# Substitution trials in a nanobody designed against ribosome-binding factor A

Target, ribosome-binding factor A from the Parcubacteria group: MTYQRYQRVSSLILAELNRILLKQLEFPAALVTMTSVEVQKDLDFAVVKVSVIPDSKEAEALKILRANRRQLQHLLLKKLNIKPMPEIRFEIDKGLAKAAEVEKVFIDIEKKEDAG

Starting nanobody, numbered sequentially rather than by an antibody scheme: EVQLVESGGGVVQPGGSLRLSCAASGFTSRNSVMYWYRQAAGIERELIASITTGGTTYYVDSVKGRFTISRDNSENTMYLQMNSLRAEDTGLYYCAKLEFYPRSSSTSLFAILYWGQGTLVTVSS

Predicted complex (target, then binder):
Amino acid sequence: MTYQRYQRVSSLILAELNRILLKQLEFPAALVTMTSVEVQKDLDFAVVKVSVIPDSKEAEALKILRANRRQLQHLLLKKLNIKPMPEIRFEIDKGLAKAAEVEKVFIDIEKKEDAG
Amino acid sequence: EVQLVESGGGVVQPGGSLRLSCAASGFTSRNSVMYWYRQAAGIERELIASITTGGTTYYVDSVKGRFTISRDNSENTMYLQMNSLRAEDTGLYYCAKLEFYPRSSSTSLFAILYWGQGTLVTVSS
């Protein structure tokens, strides 16, 4: 698979996984974001990078994602019909942590602006 | 459908300046965080700056004092003013937008990070 095909598969998985997660899962007291997907080893694995705010909720969010991994995998296969479908795996994205203060401030601003 | 389109990339000499733009369309939320990332050859994409709807900014140390992020919420456009450019600033610059989605639970908020296609910046003599 060429580099461009890996990027296209990664983009498709990211987009569809975001749509599935938005409908299927909740993460109590946390903001969860899928930041990237990296497809590896000729579609053997897809590593899904996850940002979680606050940091104290990272372990709980990963537990929820991993407990639902097989269901998420099944829904991805049904929608995307990629064969073979890469096995999804979840990892924390620490890169976005540098912007965590900005995101926390934005969450507080959204609470105030809901009256508008 | 949502779209992010970067522009303003080009070739510039060391010490020069460029201004990048990112036009956002199709987004419905008033509240968002917008980001600039860059990717040099052979390196993972790195966050360089971010800005909230309210104007709160963040910069990584390597660009602090040289780059200025701003946004025009009425035009749904974000900018990156890049001054004192160096060879190591060469790379593909991506706009990204974090869109928040309310959930039925008041304690849960989901966000999706959207990406543009990138604009190339080359700093060379």

All structures and binding outcomes below were predicted by computer, and none was measured.

1. Binder serine 32 was changed to tryptophan and serine 104 to histidine. Ser32 had grazed target Phe106, and Ser104 had hydrogen-bonded to target Glu26. Predicted affinity was on a par with that of the starting design, which remained the incumbent. Trp32 found no steady contact and His104 only brushed Glu26. New hydrogen bonds from binder Ser50 to target Glu101 and from the binder Ser105 backbone to Glu26 may have compensated.

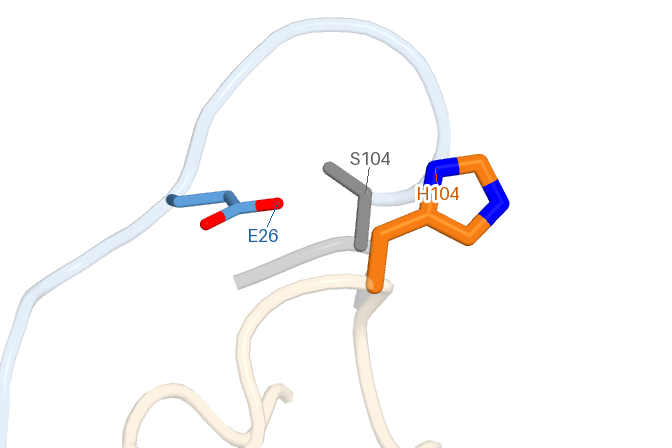
Serine 104 to histidine beside target Glu26, with the old side chain gray, the new one orange and the target blue. Only one of the repeated predictions is pictured each time, with dashes for its possible hydrogen bonds; the text goes by what most predictions agree on, which may be fewer bonds.

2. Binder tyrosine 35 was changed to valine and phenylalanine 110 to methionine. Tyr35 had rested on target Leu96 and hydrogen-bonded to Glu103, while Phe110 had lain against target Leu21 and Leu22. With both in place, the target was predicted to be engaged about as well as by the incumbent, which was kept. Val35 lost the tyrosine's contacts, whereas Met110 held both leucines and also met target Asn18, suggesting that this patch did not require an aromatic ring.

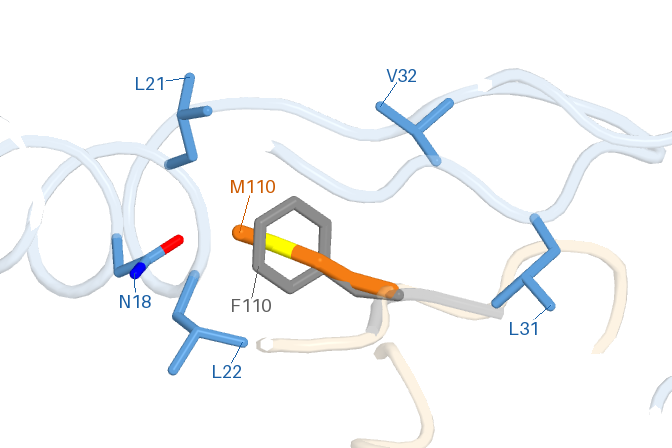
Phenylalanine 110 to methionine, with target Asn18, Leu21 and Leu22.

3. Binder valine 33 was changed to tyrosine and leucine 113 to glutamine. Val33 had contacted target Val102 and Phe106, and Leu113 target Thr35. This binder was expected to bind less avidly than the incumbent and was set aside. It could not be placed reliably on the target, so no contacts explained the loss, although crowding by the tyrosine or the polarity of the glutamine could have contributed.

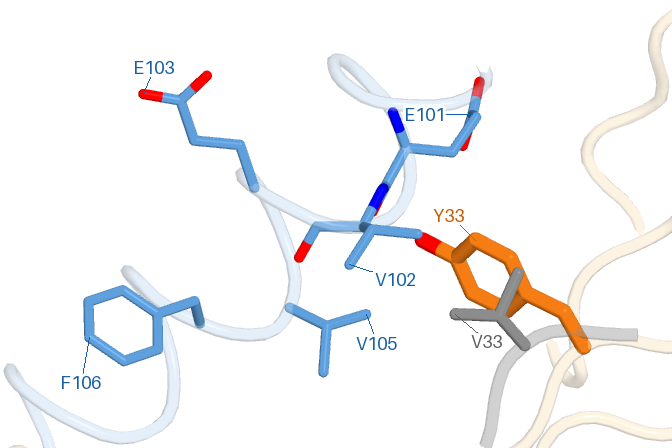
Valine 33 to tyrosine, with target Val102, Glu103 and Phe106.

4. Binder threonine 52 was changed to glutamate and alanine 111 to valine. Thr52 had leaned on target Phe106, and Ala111 had formed a backbone-to-backbone hydrogen bond with Val32 in a target strand. The pair was annotated as strongly affinity-reducing in the prediction and was dropped. No dependable binding geometry emerged. A charge at a packing position or a branched side chain beside the strand might each have been disruptive.

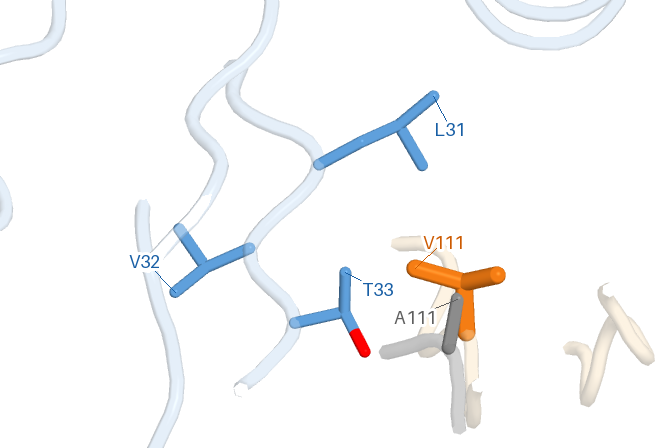
Alanine 111 to valine, with target Leu31, Val32 and Thr33.

5. Binder tyrosine 35 was changed to valine and alanine 111 to aspartate. The tyrosine had contacted target Leu96 and Glu103, and the alanine the backbone of target Val32. Introducing the pair decreased predicted affinity, and the incumbent stood. Val35 made no lasting contact, and the binder shifted, with Asp111 touching target Leu31 and hydrogen-bonding to Thr33 in place of Val32. Because Val35 had been tolerated in trial 2, the aspartate was the likelier cause, although it was not tested alone.

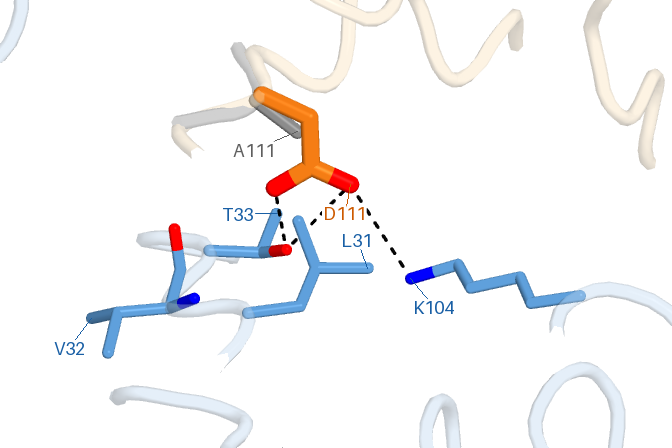
Alanine 111 to aspartate, with target Leu31, Val32, Thr33 and Lys104.

6. Binder threonine 56, a CDR2 residue with no stable target contact, was changed to isoleucine. The predicted effect on binding was about neutral, and the substitution was not retained. Ile56 only skimmed target Glu101, so its added hydrophobic surface probably stayed largely unburied.

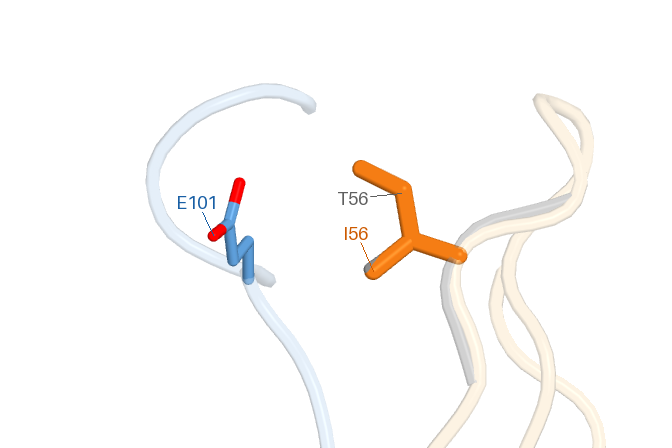
Threonine 56 to isoleucine near target Glu101, with the old binder laid onto the new pose.

7. Binder tyrosine 58 was changed to serine and phenylalanine 100 to histidine. Tyr58 had packed against target Lys98, and Phe100 against target Leu31 and Phe106. The variant showed a loss of predicted affinity and was discarded. Ser58 no longer held the target, while His100 kept Phe106, lost Leu31 and hydrogen-bonded to target Glu110. The new polar bond apparently did not repay the packing lost across the two sites.

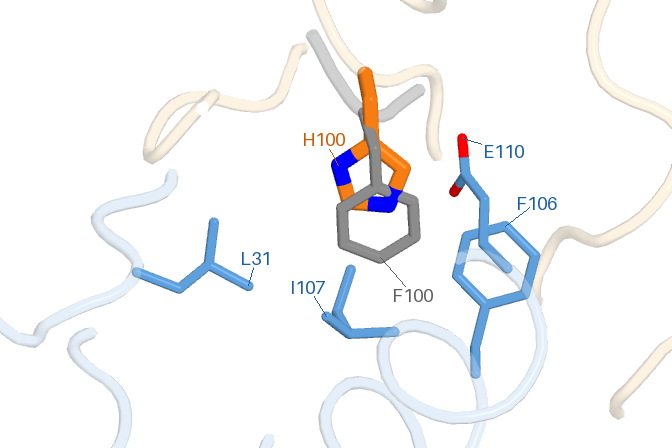
Phenylalanine 100 to histidine, with target Leu31, Phe106 and Glu110.

8. Binder leucine 109, which had rested on target Leu31 from CDR3, was changed to arginine. With arginine in place, the target was engaged about as well in the model as by the incumbent, which was retained. Arg109 still lay against Leu31, reached target Phe106, paired with the backbone of target Ala30 and Val32, and formed a salt bridge with target Glu110. Its aliphatic stem probably stood in for leucine, while the cost of desolvating the charges may have offset the salt bridge.

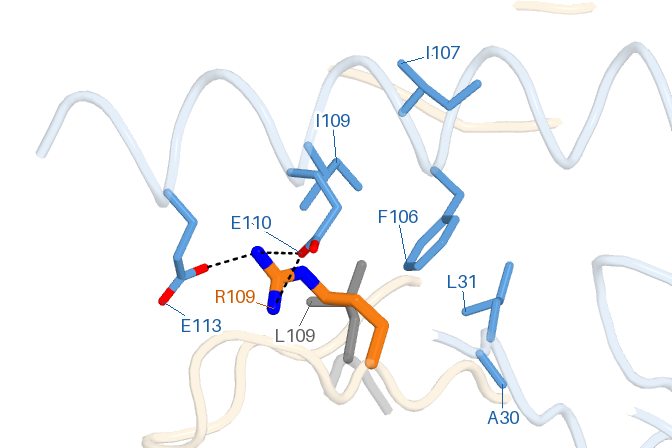
Leucine 109 to arginine, with target Ala30, Leu31, Phe106 and Glu110.

9. Binder serine 32 was changed to asparagine and threonine 57 to isoleucine. Ser32 had lightly touched target Phe106, and Thr57 had no persistent partner. This binder was expected to bind about as avidly as the incumbent and did not replace it. Neither new residue settled on the target, consistent with both positions being peripheral.

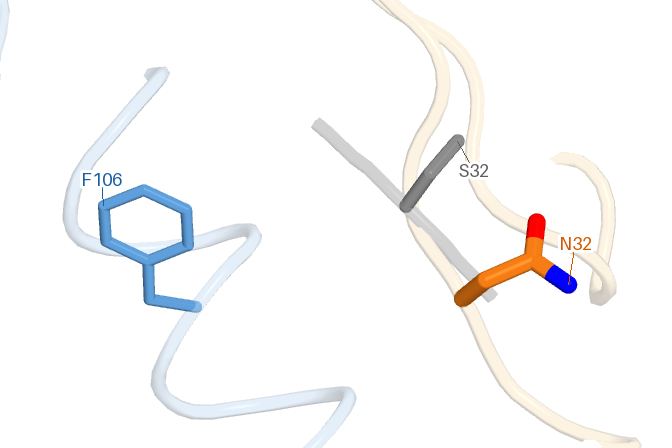
Serine 32 to asparagine, with target Phe106.

10. Binder asparagine 31 in CDR1 was changed to tyrosine and phenylalanine 100 in CDR3 to isoleucine. Asn31 had contacted target Phe106 and Glu110, and Phe100 target Leu31 and Phe106. The prediction marked the pair as affinity-enhancing, and the variant became the incumbent. Tyr31 hydrogen-bonded to target Asp114, while Ile100 only grazed Leu31. Binder Phe110 gained target Met34, but binder Leu113 and Trp115 lost target Thr35. The tyrosine's longer reach or a resettling of CDR3 may have helped, but the two substitutions were not separated.

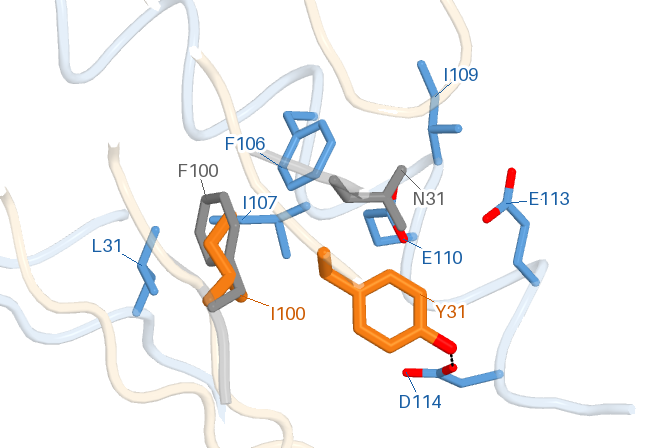
Asparagine 31 to tyrosine and phenylalanine 100 to isoleucine, with target Leu31, Phe106, Glu110 and Asp114.

11. Binder arginine 103 in CDR3 was changed to glutamate. It had hydrogen-bonded to the backbone of target Leu22 and Leu25 and lain against Leu22 and Glu26. Introducing glutamate greatly decreased predicted affinity, so arginine was kept. The model gave no reliable complex. Glutamate cannot donate hydrogen bonds to the carbonyls at the end of this target helix, and it was probably also repelled by Glu26.

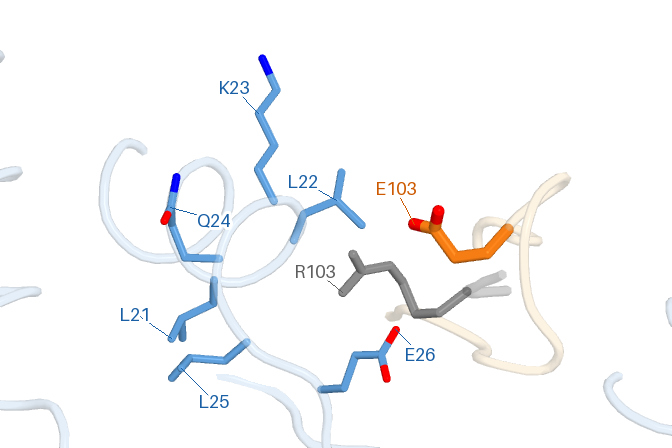
Arginine 103 to glutamate, with target Leu21 through Glu26.

12. Binder threonine 53 was changed to histidine and tyrosine 101 to asparagine. Thr53 had brushed target Glu110, and Tyr101 had rested on target Leu22. The predicted effect on binding was strongly negative, and both were rejected. His53 had no steady partner, and Asn101 still touched Leu22. Binder Thr107 lost its hold on target Ala29, and binder Arg103 its packing against target Glu26. The tyrosine ring may have covered Leu22 better and braced CDR3, although a cost from the histidine could not be excluded.

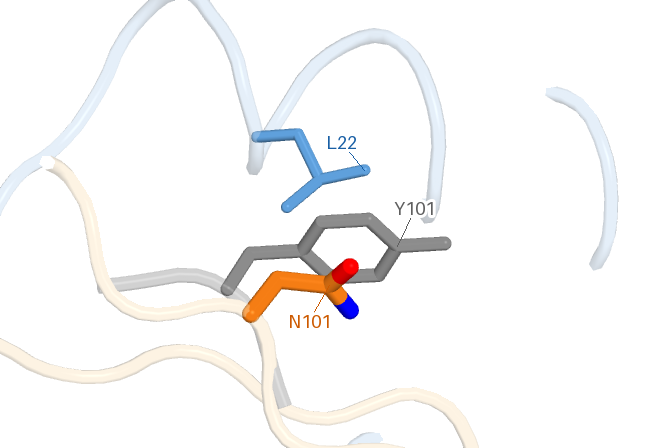
Tyrosine 101 to asparagine, with target Leu22.

13. Binder isoleucine 100 was changed to methionine and arginine 103 to lysine. Ile100 had skimmed target Leu31, and Arg103 had engaged target Leu22, Leu25 and Glu26. The variant registered a loss in predicted affinity, leaving the incumbent in place. In a shifted pose, Met100 contacted target Leu31, Val105 and Ile109, and Lys103 bonded to the backbone of target Leu21, Leu22 and Leu25. These contacts did not explain the loss.

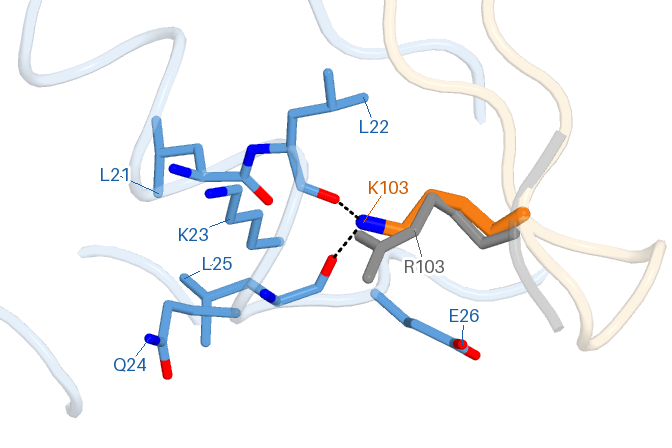
Arginine 103 to lysine, with target Leu21 through Glu26.

14. Binder phenylalanine 110 was changed to isoleucine and alanine 111 to glycine, both in CDR3. Phe110 had contacted target Asn18, Leu21, Leu22, Val32 and Met34, while Ala111 had touched target Leu31 and Thr33 and paired with the Val32 backbone. With both in place, the target was predicted to be engaged better than by the incumbent, and both were carried forward. Ile110 sat against target Leu21, Leu22 and Phe27, and Gly111 kept the backbone bond. Binder Tyr31, Leu98 and Arg103 gained contacts with target Lys112, Thr33 and Lys23, respectively. Less bulk may have let the loop seat more closely, though neither substitution could be credited alone.

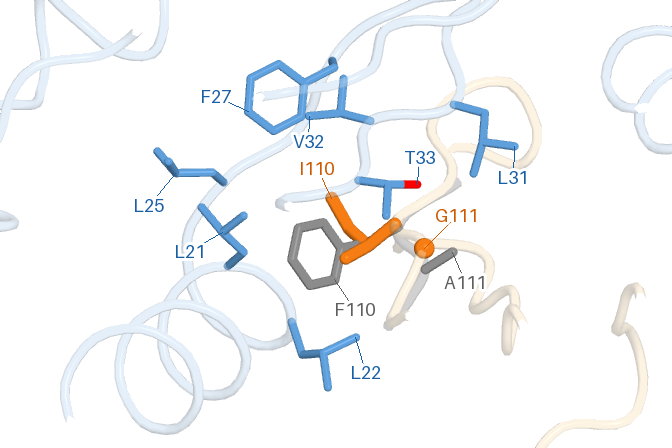
Phenylalanine 110 to isoleucine and alanine 111 to glycine, with target Leu21, Leu22, Phe27 and Val32.

15. Binder glycine 111, the backbone partner of target Val32, was changed to histidine. This binder was expected to bind far less avidly than the incumbent and was set aside. No trustworthy pose was found. The ring probably had too little room where the two backbones met.

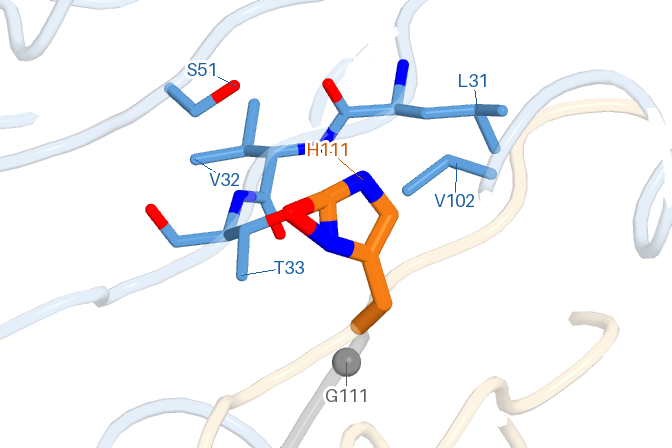
Glycine 111 to histidine, with target Leu31, Val32 and Thr33.

16. Binder serine 108 in CDR3 was changed to tyrosine. It had nestled against target loop residues Glu26 and Phe27 and hydrogen-bonded to the Phe27 backbone. The computed annotation was strongly affinity-reducing, and serine was kept. Tyr108 still touched Phe27 but lacked the hydrogen bond, and binder Arg103 lost its packing against Glu26. Tyrosine presumably held its hydroxyl too far out to replace that of serine.

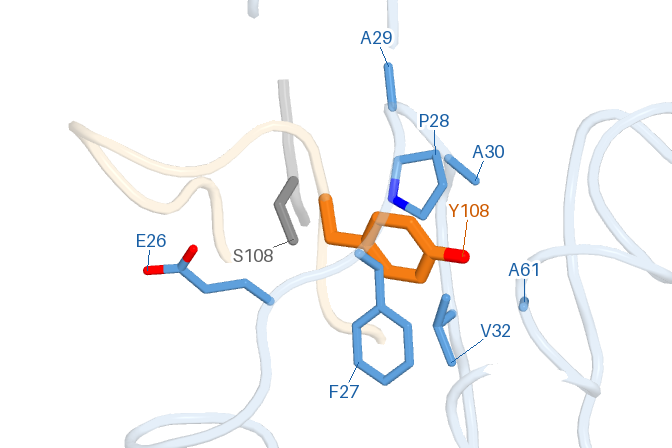
Serine 108 to tyrosine, with target Glu26 through Ala30.

17. Binder glycine 111, still paired with target Val32, was changed to isoleucine. Introducing it sharply decreased predicted affinity, and the incumbent stood. The binder could not be positioned with confidence. As with histidine, and possibly valine in trial 4, side-chain bulk probably obstructed pairing with the target strand.

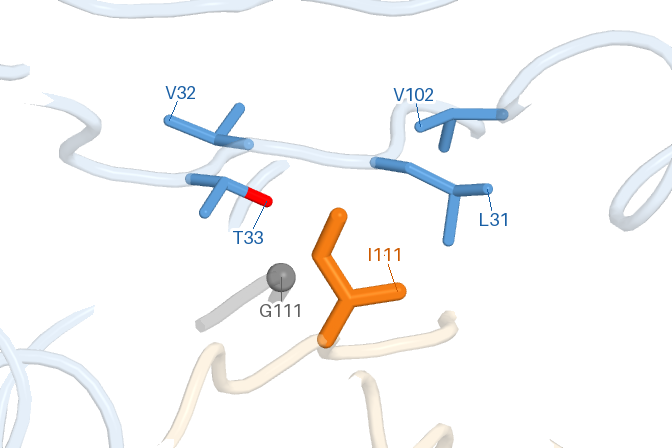
Glycine 111 to isoleucine, with target Leu31, Val32, Thr33 and Val102.

18. Binder glycine 54 in CDR2, which had only just reached target Asp108, was changed to arginine. The predicted effect on binding was positive, and the variant became the incumbent. The pose shifted, and Arg54 lay against target Phe106. Binder Tyr31 exchanged target Ile109 and Lys112 for Ile107 and Glu110, hydrogen-bonding to the latter, while binder Arg103 lost its bond to target Leu22. Arginine packs well against aromatic rings, which may have contributed along with the rearrangement on this helix.

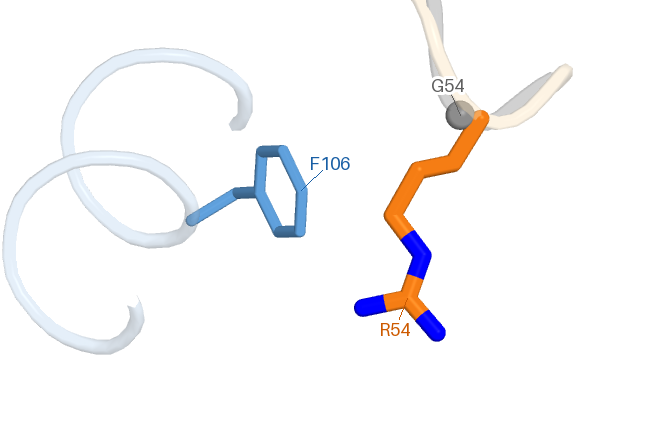
Glycine 54 to arginine near target Phe106, with the old binder laid onto the new pose.

The best design was that of trial 18, which carried Tyr31, Arg54, Ile100, Ile110 and Gly111. It was predicted to bind far better than the starting design, with a confidently modelled interface.

Final sequence: EVQLVESGGGVVQPGGSLRLSCAASGFTSRYSVMYWYRQAAGIERELIASITTRGTTYYVDSVKGRFTISRDNSENTMYLQMNSLRAEDTGLYYCAKLEIYPRSSSTSLIGILYWGQGTLVTVSS

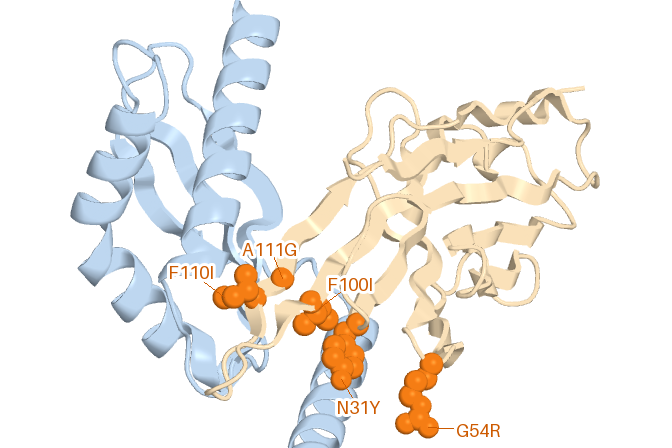
The whole final complex, with the target pale blue, the binder pale orange and the side chains that differ from the start as orange spheres.

Overall, the predictions favored a CDR3 that ran closely along the target strand, with the backbones of binder residues 109 and 111 bonded to target Ala30 and Val32. Position 111 suited glycine or alanine, and every variant with a larger residue there fared worse, whereas position 109 accepted leucine or arginine. Target Leu21, Leu22 and Phe27 were covered by hydrophobic side chains, chiefly binder Ile110, joined at Leu22 by Tyr101 and Ile112. The adjoining target backbone favored hydrogen-bond donors of suitable length, namely arginine at binder position 103 and serine at 108.

On the target's C-terminal helix, the favored design placed binder Tyr31 and Arg54 against target Phe106, binder Ile100 against target Glu103 and Ile107, and binder Tyr58 against target Lys98, Ala99 and Val102. Substitutions at binder positions 32, 56 and 57 made little predicted difference. The predictions argued most clearly against bulk at binder positions 108 and 111 and a negative charge at 103, and, less certainly, against replacing the aromatic residues at 58, 100 and 101 with smaller polar ones.